A nanobody against a phosphopantetheine-binding protein

The surface covered by this nanobody was a mostly helical face of a phosphopantetheine-binding protein from Actinoalloteichus, with nonpolar side chains in the middle and charged ones around the edge. Every structure described here, and every rise, fall or lack of change in binding, came from computation rather than measurement.

The target sequence: MNHDHDHLENTLRDVLVSTLELGVPRDTVPARGLLDTLGLDSVSCVRFLLAVEREFDIEIGDEDLTPQLVDDLAVLADYVRARTSTANTG

The starting nanobody: QVQLAESGGGLVQAGGSLRLSCAASGRLLAFYKMGWFRQAPGKERDFVAGIIVRYGTTYYADSVKGRFTITRDNYKNTLYLQMDSLKPEDTAVYYCKGITFDTSRREWVNVWGQGTLVTVSS

This is the structural model for those sequences.
Amino acid sequence: MNHDHDHLENTLRDVLVSTLELGVPRDTVPARGLLDTLGLDSVSCVRFLLAVEREFDIEIGDEDLTPQLVDDLAVLADYVRARTSTANTG
Amino acid sequence: QVQLAESGGGLVQAGGSLRLSCAASGRLLAFYKMGWFRQAPGKERDFVAGIIVRYGTTYYADSVKGRFTITRDNYKNTLYLQMDSLKPEDTAVYYCKGITFDTSRREWVNVWGQGTLVTVSS
């Protein structure tokens, strides 16, 4: 479980760093507490999720929108994996 | 502070057309999704049309398919609803909605406009 998440979480770190132009190595991005650690504002959170949808060609349903999707990379990685491995028809 | 403001409502005869606008005013929310809802007198607020900002993909309630068209002008940050072939059953207050993330509340939130009245006479 740990190694499967490492690859996808690092891809999500790349998306975050690139999308928000953070200018830091991806390994400095924490797995959780992103809102406080990176000082994310509303625009950044929306842009991040939109970039994730583009990167993985998924749609995040309204009922699935939780604060953790923009604050916790493990939660986001689990969501992405579920949508790309079994039912990515959208 | 961001508010959504609808305009373009009014009185129109059945078979006529109206175009509603929804403008964001104030500072900086990026919207993940936007849409139109309506509330007829004595009824619940119902979904009319929505748009997914990333793809421009549109969704419509069955009752308006083929008659209403939702569009977004990203340059003006304005949402539109073109309403054609209007029926008396379309009479309602129309509301614009956007979904965004509120960092101070740490929640995904709906931002609603004040509404614009559309009256379709028979």
């Amino acid at each position: 479980m740990n190694h499967d998440h490492d690859h996808l979480e690092n891809t999500l770190r790349d998306v975050l760093v690139s999308t928000l132009e953070l200018g830091v190595p991806r390994d400095t991005v924490p797995a959780r507490g992103l809102l406080d650690t990176l000082g994310l504002d509303s625009v950044s959170c929306v842009r991040f999720l939109l970039a994730v949808e583009r990167e993985f060609d998924i749609e995040i349903g309204d009922e699935d929108l939780t604060p953790q999707l923009v604050d916790d990379l493990a939660v986001l990685a689990d969501y992405v994996r579920a949508r790309t491995s079994t039912a990515n028809t959208g | 502070q961001v508010q959504l403001a609808e305009s373009g409502g009014g009185l129109v005869q059945a078979g006529g057309s109206l175009r509603l606008s929804c403008a964001a005013s104030g500072r900086l929310l990026a919207f993940y999704k936007m849409g139109w809802f309506r509330q007829a007198p004595g009824k619940e607020r119902d979904f009319v049309a929505g748009i997914i900002v990333r793809y421009g993909t549109t969704y419509y309630a069955d009752s308006v398919k083929g008659r209403f068209t939702i569009t977004r002008d990203n340059y003006k940050n304005t949402l539109y609803l073109q309403m054609d072939s209007l029926k008396p059953e379309d009479t309602a207050v129309y509301y614009c909605k956007g979904i965004t993330f509120d960092t101070s509340r740490r929640e995904w939130v709906n931002v609603w406009g004040q509404g614009t009245l559309v009256t379709v006479s028979s």

Residues were numbered sequentially along each chain, not by an antibody scheme. Each round mutated the best design so far, which we will call the template.

Round 1. Phenylalanine in place of Leu28, in the binder's CDR1, was predicted to leave binding about the same. The leucine had rested against the target's Val43, whereas the ring only grazed Ser42. That contact apparently mattered little, and the template kept its leucine.

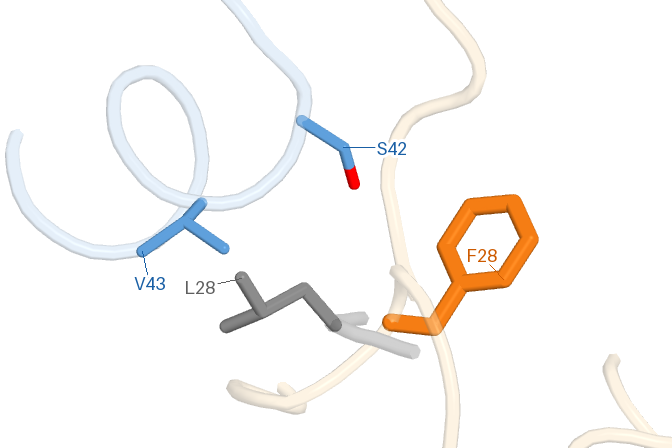
Phenylalanine in place of Leu28 near Ser42 and Val43, with the old side chain gray, the new one orange and target residues blue. The close-ups each come from a single predicted structure, whose polar contacts are dashed; the text counts only contacts that most of the models share.

Round 2. Arginine in place of Lys33 in CDR1, with glutamate in place of Arg54 in CDR2, was expected to enhance affinity. Lys33 had formed a salt bridge with the target's Asp62; arginine instead paired with Glu53 and hydrogen-bonded to the Ile60 backbone. The binder's Arg54 had sat close to the target's own Arg54, and glutamate removed that pairing of like charges while packing against Leu50. Nearby, the binder's Tyr32 gained Val46 but lost its bond to Ile60, and its Ile52 left Glu59. Either mutation could have supplied the benefit, and both entered the template.

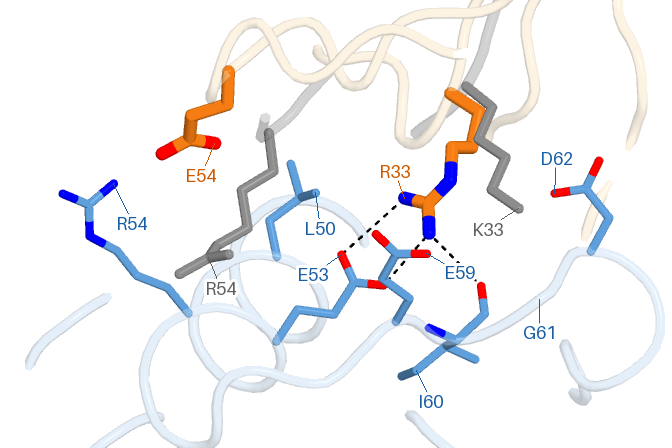
Arginine in place of Lys33 and glutamate in place of Arg54, with target residues including Leu50, Glu53, Arg54, Ile60 and Asp62.

Round 3. With lysine in place of Leu29 and glutamine in place of Arg33, both in CDR1, computed binding went down sharply. No reliable binding arrangement emerged. Leu29 had only brushed the target's Ser42 and Val43, so losing the arginine's salt bridge seemed the likelier cause, though this round could not separate the two. Neither was kept.

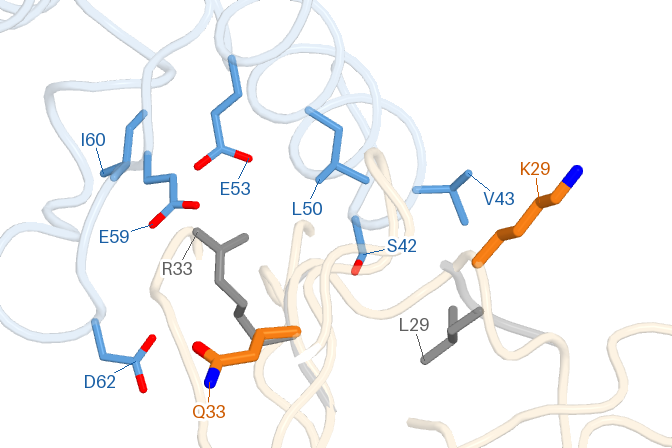
Lysine in place of Leu29 and glutamine in place of Arg33, overlaid on the template's pose near Ser42, Val43, Glu53 and Ile60.

Round 4. Two CDR3 mutations, valine in place of Phe101 and glutamine in place of Arg106, were predicted to weaken binding greatly. The phenylalanine had nestled among the target's Leu35, Cys45, Pro67 and Val70. Valine reached none of them, touching only Ser42, where the backbone hydrogen bond survived. Glutamine still met Leu35 but gave up the arginine's salt bridge to Asp36. Shifts elsewhere, including a new salt bridge from the binder's Glu54 to Arg47, evidently did not compensate, and the template stood.

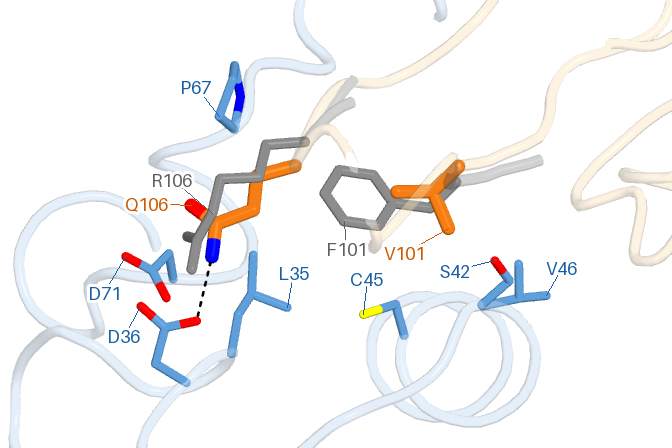
Valine in place of Phe101 and glutamine in place of Arg106, beside Leu35, Asp36, Ser42, Cys45 and Pro67.

Round 5. Asparagine in place of Arg33 was expected to reduce affinity severely, and the complex could no longer be modelled with confidence. Short and neutral, asparagine presumably could not replace the arginine's links to the target's Glu53 and Ile60. A change at this position alone was enough for a large loss, so arginine stayed.

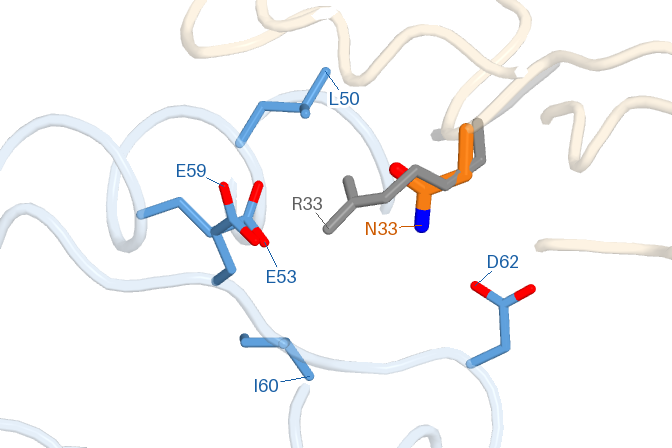
Asparagine in place of Arg33, overlaid on the template's pose near Glu53, Ile60 and Asp62.

Round 6. Tyrosine in place of Phe101 was predicted to diminish binding. The ring still met the target's Leu35, Cys45 and Val70, and the backbone bond to Ser42 held, but Pro67 slipped away and the binder's Arg106 lost Leu35. The added hydroxyl probably fitted poorly in this nonpolar pocket. The mutation was dropped.

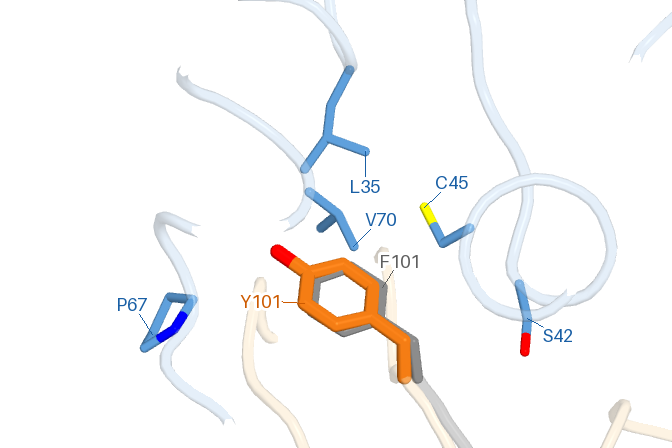
Tyrosine in place of Phe101 among Leu35, Ser42, Cys45, Pro67 and Val70.

Round 7. Computed binding went down with phenylalanine in place of Trp108, in CDR3. Tryptophan had covered the target's Val46, Leu49, Leu65 and Thr66 and hydrogen-bonded to the Thr66 backbone. The smaller ring lost Val46 and, lacking the indole NH, the hydrogen bond too. Both losses plausibly contributed, and tryptophan remained.

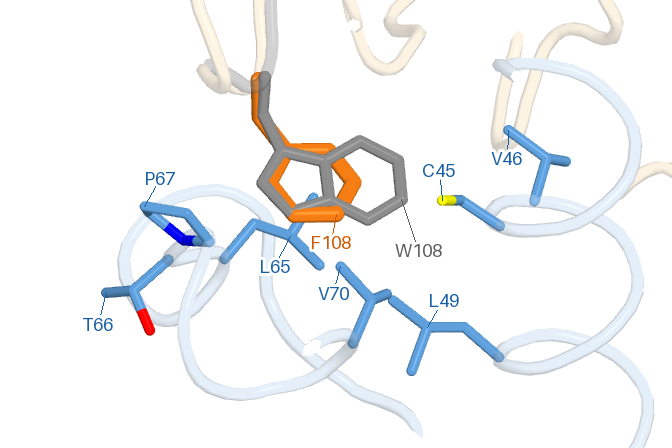
Phenylalanine in place of Trp108 against Val46, Leu49, Leu65 and Thr66.

Round 8. Phenylalanine in place of Tyr32, in CDR1, was predicted to strengthen binding. The ring gave up a hydrogen bond to the target's Glu53 and contact with Val46, stayed against Leu49, Leu50, Glu53 and Leu65, and added Ile60. A purely nonpolar ring may have suited this leucine-rich patch better, especially as Glu53 already had a partner in the binder's Arg33. This design became the template.

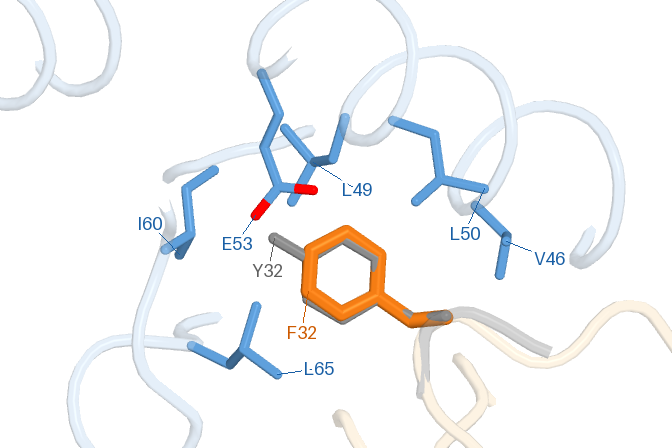
Phenylalanine in place of Tyr32 among Val46, Leu49, Leu50, Glu53, Ile60 and Leu65.

Round 9. Tyrosine in place of Trp108 was expected to reduce affinity greatly, leaving the nanobody without a dependable placement. Tyrosine can donate a hydrogen bond, but from a different spot than tryptophan, so it may have missed the target's Thr66 backbone while pushing a polar group toward Leu49 and Leu65. The template was unchanged.

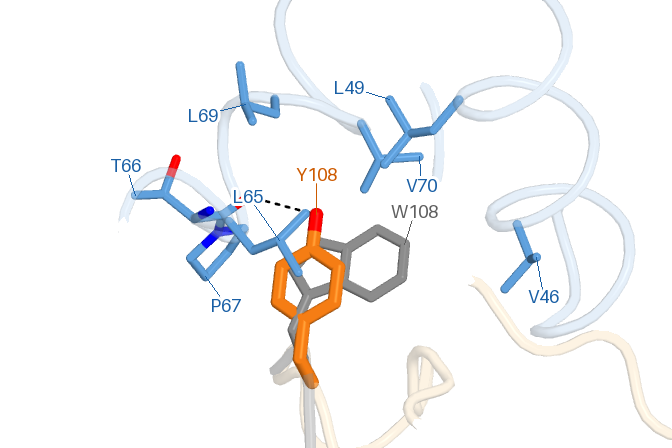
Tyrosine in place of Trp108 near Val46, Leu49, Leu65 and Thr66.

Round 10. With threonine in place of Arg33, computed binding fell steeply, and no convincing complex formed. Like asparagine, threonine probably lacked both the reach and the charge to engage the target's Glu53 and the Ile60 backbone. It was discarded.

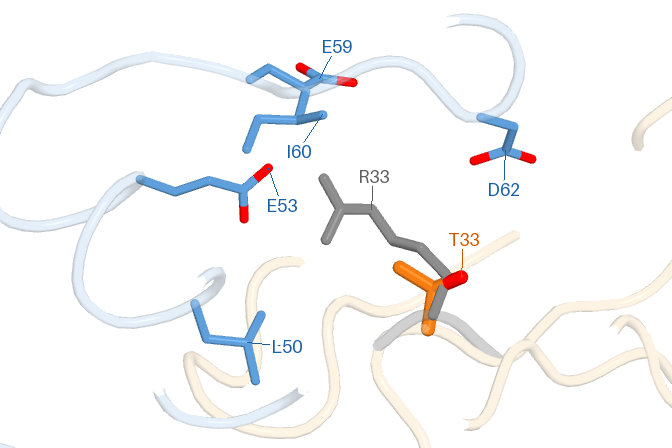
Threonine in place of Arg33, overlaid on the template's pose near Glu53, Ile60 and Asp62.

Round 11. Asparagine in place of Phe101 was predicted to weaken binding drastically. The model settled on no trustworthy arrangement. A small polar amide was likely a poor filler for the pocket lined by the target's Leu35, Cys45, Pro67 and Val70, and phenylalanine was retained.

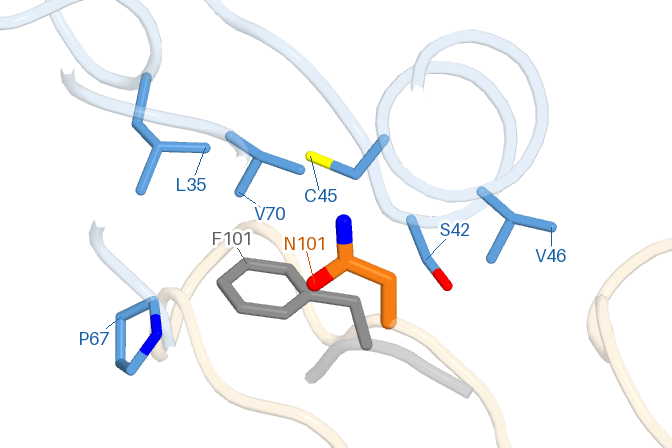
Asparagine in place of Phe101, overlaid on the template's pose among Leu35, Cys45, Pro67 and Val70.

Round 12. Valine in place of Ala30, in CDR1, was expected to make little difference to affinity. Both side chains lay against the target's Val43 and Val46, so the extra bulk was accommodated but found no new partner. Alanine stayed.

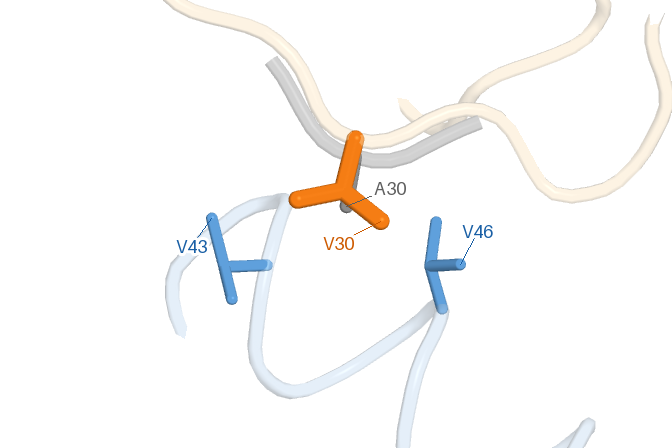
Valine in place of Ala30 beside Val43 and Val46.

Round 13. Tryptophan in place of Arg33, together with methionine in place of Phe101, was predicted to diminish binding severely. The binder's position became uncertain. Tryptophan could not form a salt bridge with the target's Glu53, and flexible methionine may have filled the Leu35 pocket less well than a flat ring. The loss could not be assigned to either one, and both were set aside.

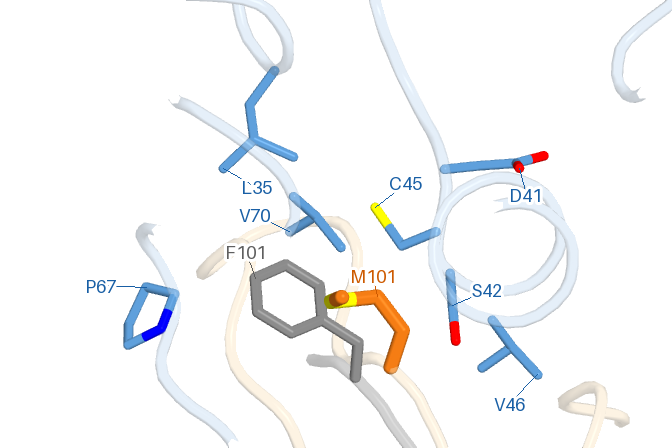
Methionine in place of Phe101, overlaid on the template's pose among Leu35, Cys45, Pro67 and Val70.

Round 14. Computed binding went far down with histidine in place of Ile99, in CDR3, and no credible complex remained. Isoleucine had packed only against the target's Asp62, which hardly explained so large an effect. It may also have supported the shape of the loop. The template kept it.

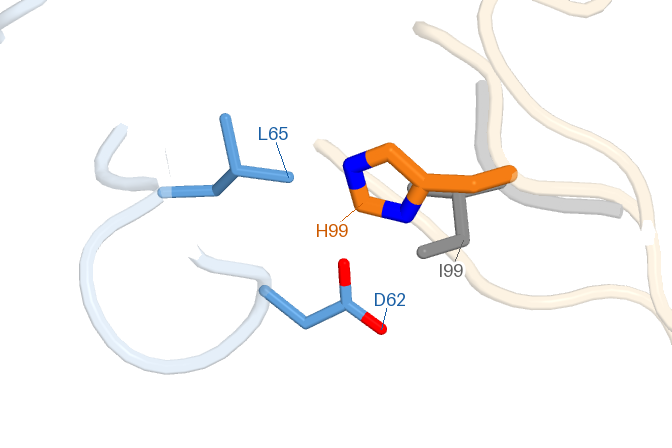
Histidine in place of Ile99, overlaid on the template's pose near Asp62 and Leu65.

Round 15. Leucine in place of Trp108 was expected to reduce affinity markedly, again with no reliable fit to the target. Leucine offered neither a broad ring to span Val46, Leu49 and Leu65 nor a side-chain donor for Thr66. Being nonpolar was apparently not enough, so tryptophan stayed.

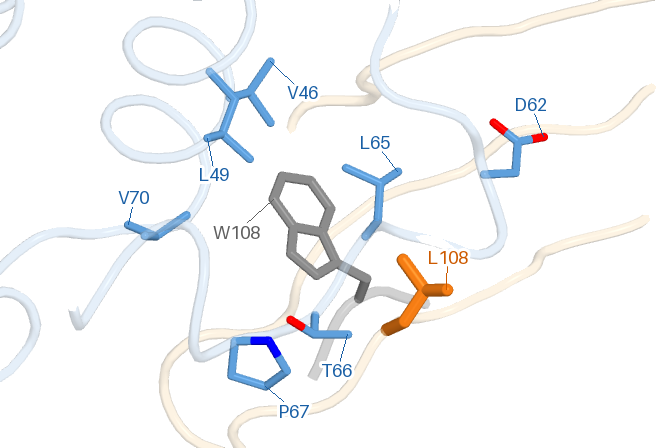
Leucine in place of Trp108 near Val46, Leu49, Leu65 and Thr66.

Round 16. Aspartate in place of Leu29 was predicted to boost binding. The leucine had no consistent contact in this template, and aspartate merely skimmed the target's Val43 and Val46. Around it, the binder's Arg27 came to rest on Val43, Ala30 left both valines, and Thr100 lost its hydrogen bond to Ser42. These contacts did not clearly explain the gain, although CDR1 may have settled differently. The mutation was carried forward.

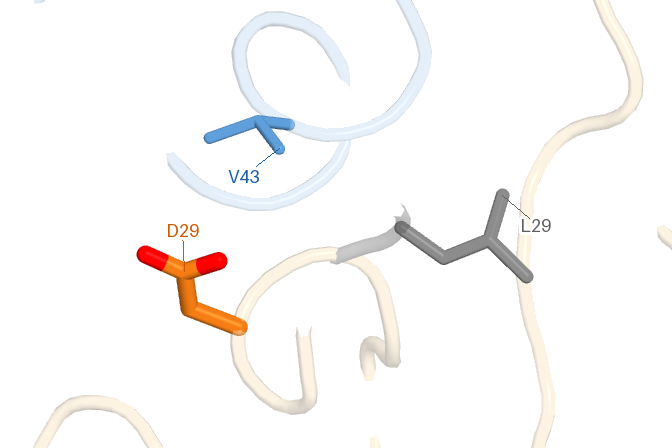
Aspartate in place of Leu29 near Val43, with the previous binder overlaid on the new pose.

That design, carrying Asp29, Phe32, Arg33 and Glu54, was the best overall. Its interface was modelled with confidence, and it was predicted to bind far more strongly than the starting nanobody.

The final sequence: QVQLAESGGGLVQAGGSLRLSCAASGRLDAFFRMGWFRQAPGKERDFVAGIIVEYGTTYYADSVKGRFTITRDNYKNTLYLQMDSLKPEDTAVYYCKGITFDTSRREWVNVWGQGTLVTVSS

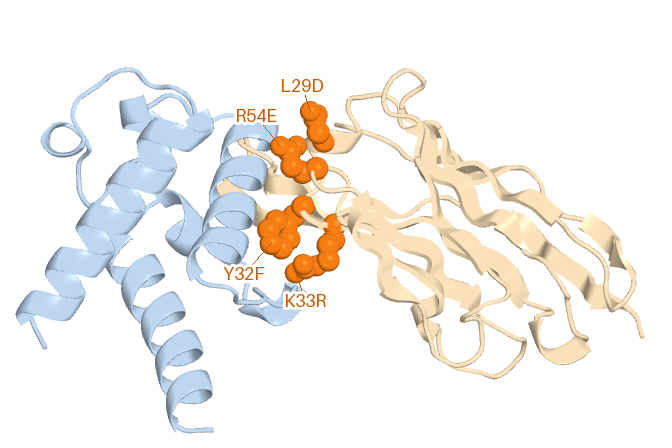
The whole final complex, with the target pale blue, the binder pale orange and the side chains that differ from the start as orange spheres.

So what did this target want? The predictions favored three aromatic side chains on the binder: Phe101 in the pocket of Leu35, Cys45, Pro67 and Val70; Trp108 across Val46, Leu49 and Leu65, bonded to the Thr66 backbone; and Phe32 against Leu49, Leu50 and Ile60. Around them, they favored complementary charges. In the final model the binder's Arg33 paired with Glu53 and Asp62, its Lys97 with Asp62, its Arg106 with Asp36, and its Glu54 with Arg47, though of these only position 33 was tested alone.

Binder positions 28 and 30 tolerated the larger nonpolar residues tried, and position 29 did better with aspartate than leucine. The predictions argued against tyrosine at any of the three aromatic sites, smaller side chains at 101 or 108, neutral residues at 33, and histidine in place of Ile99.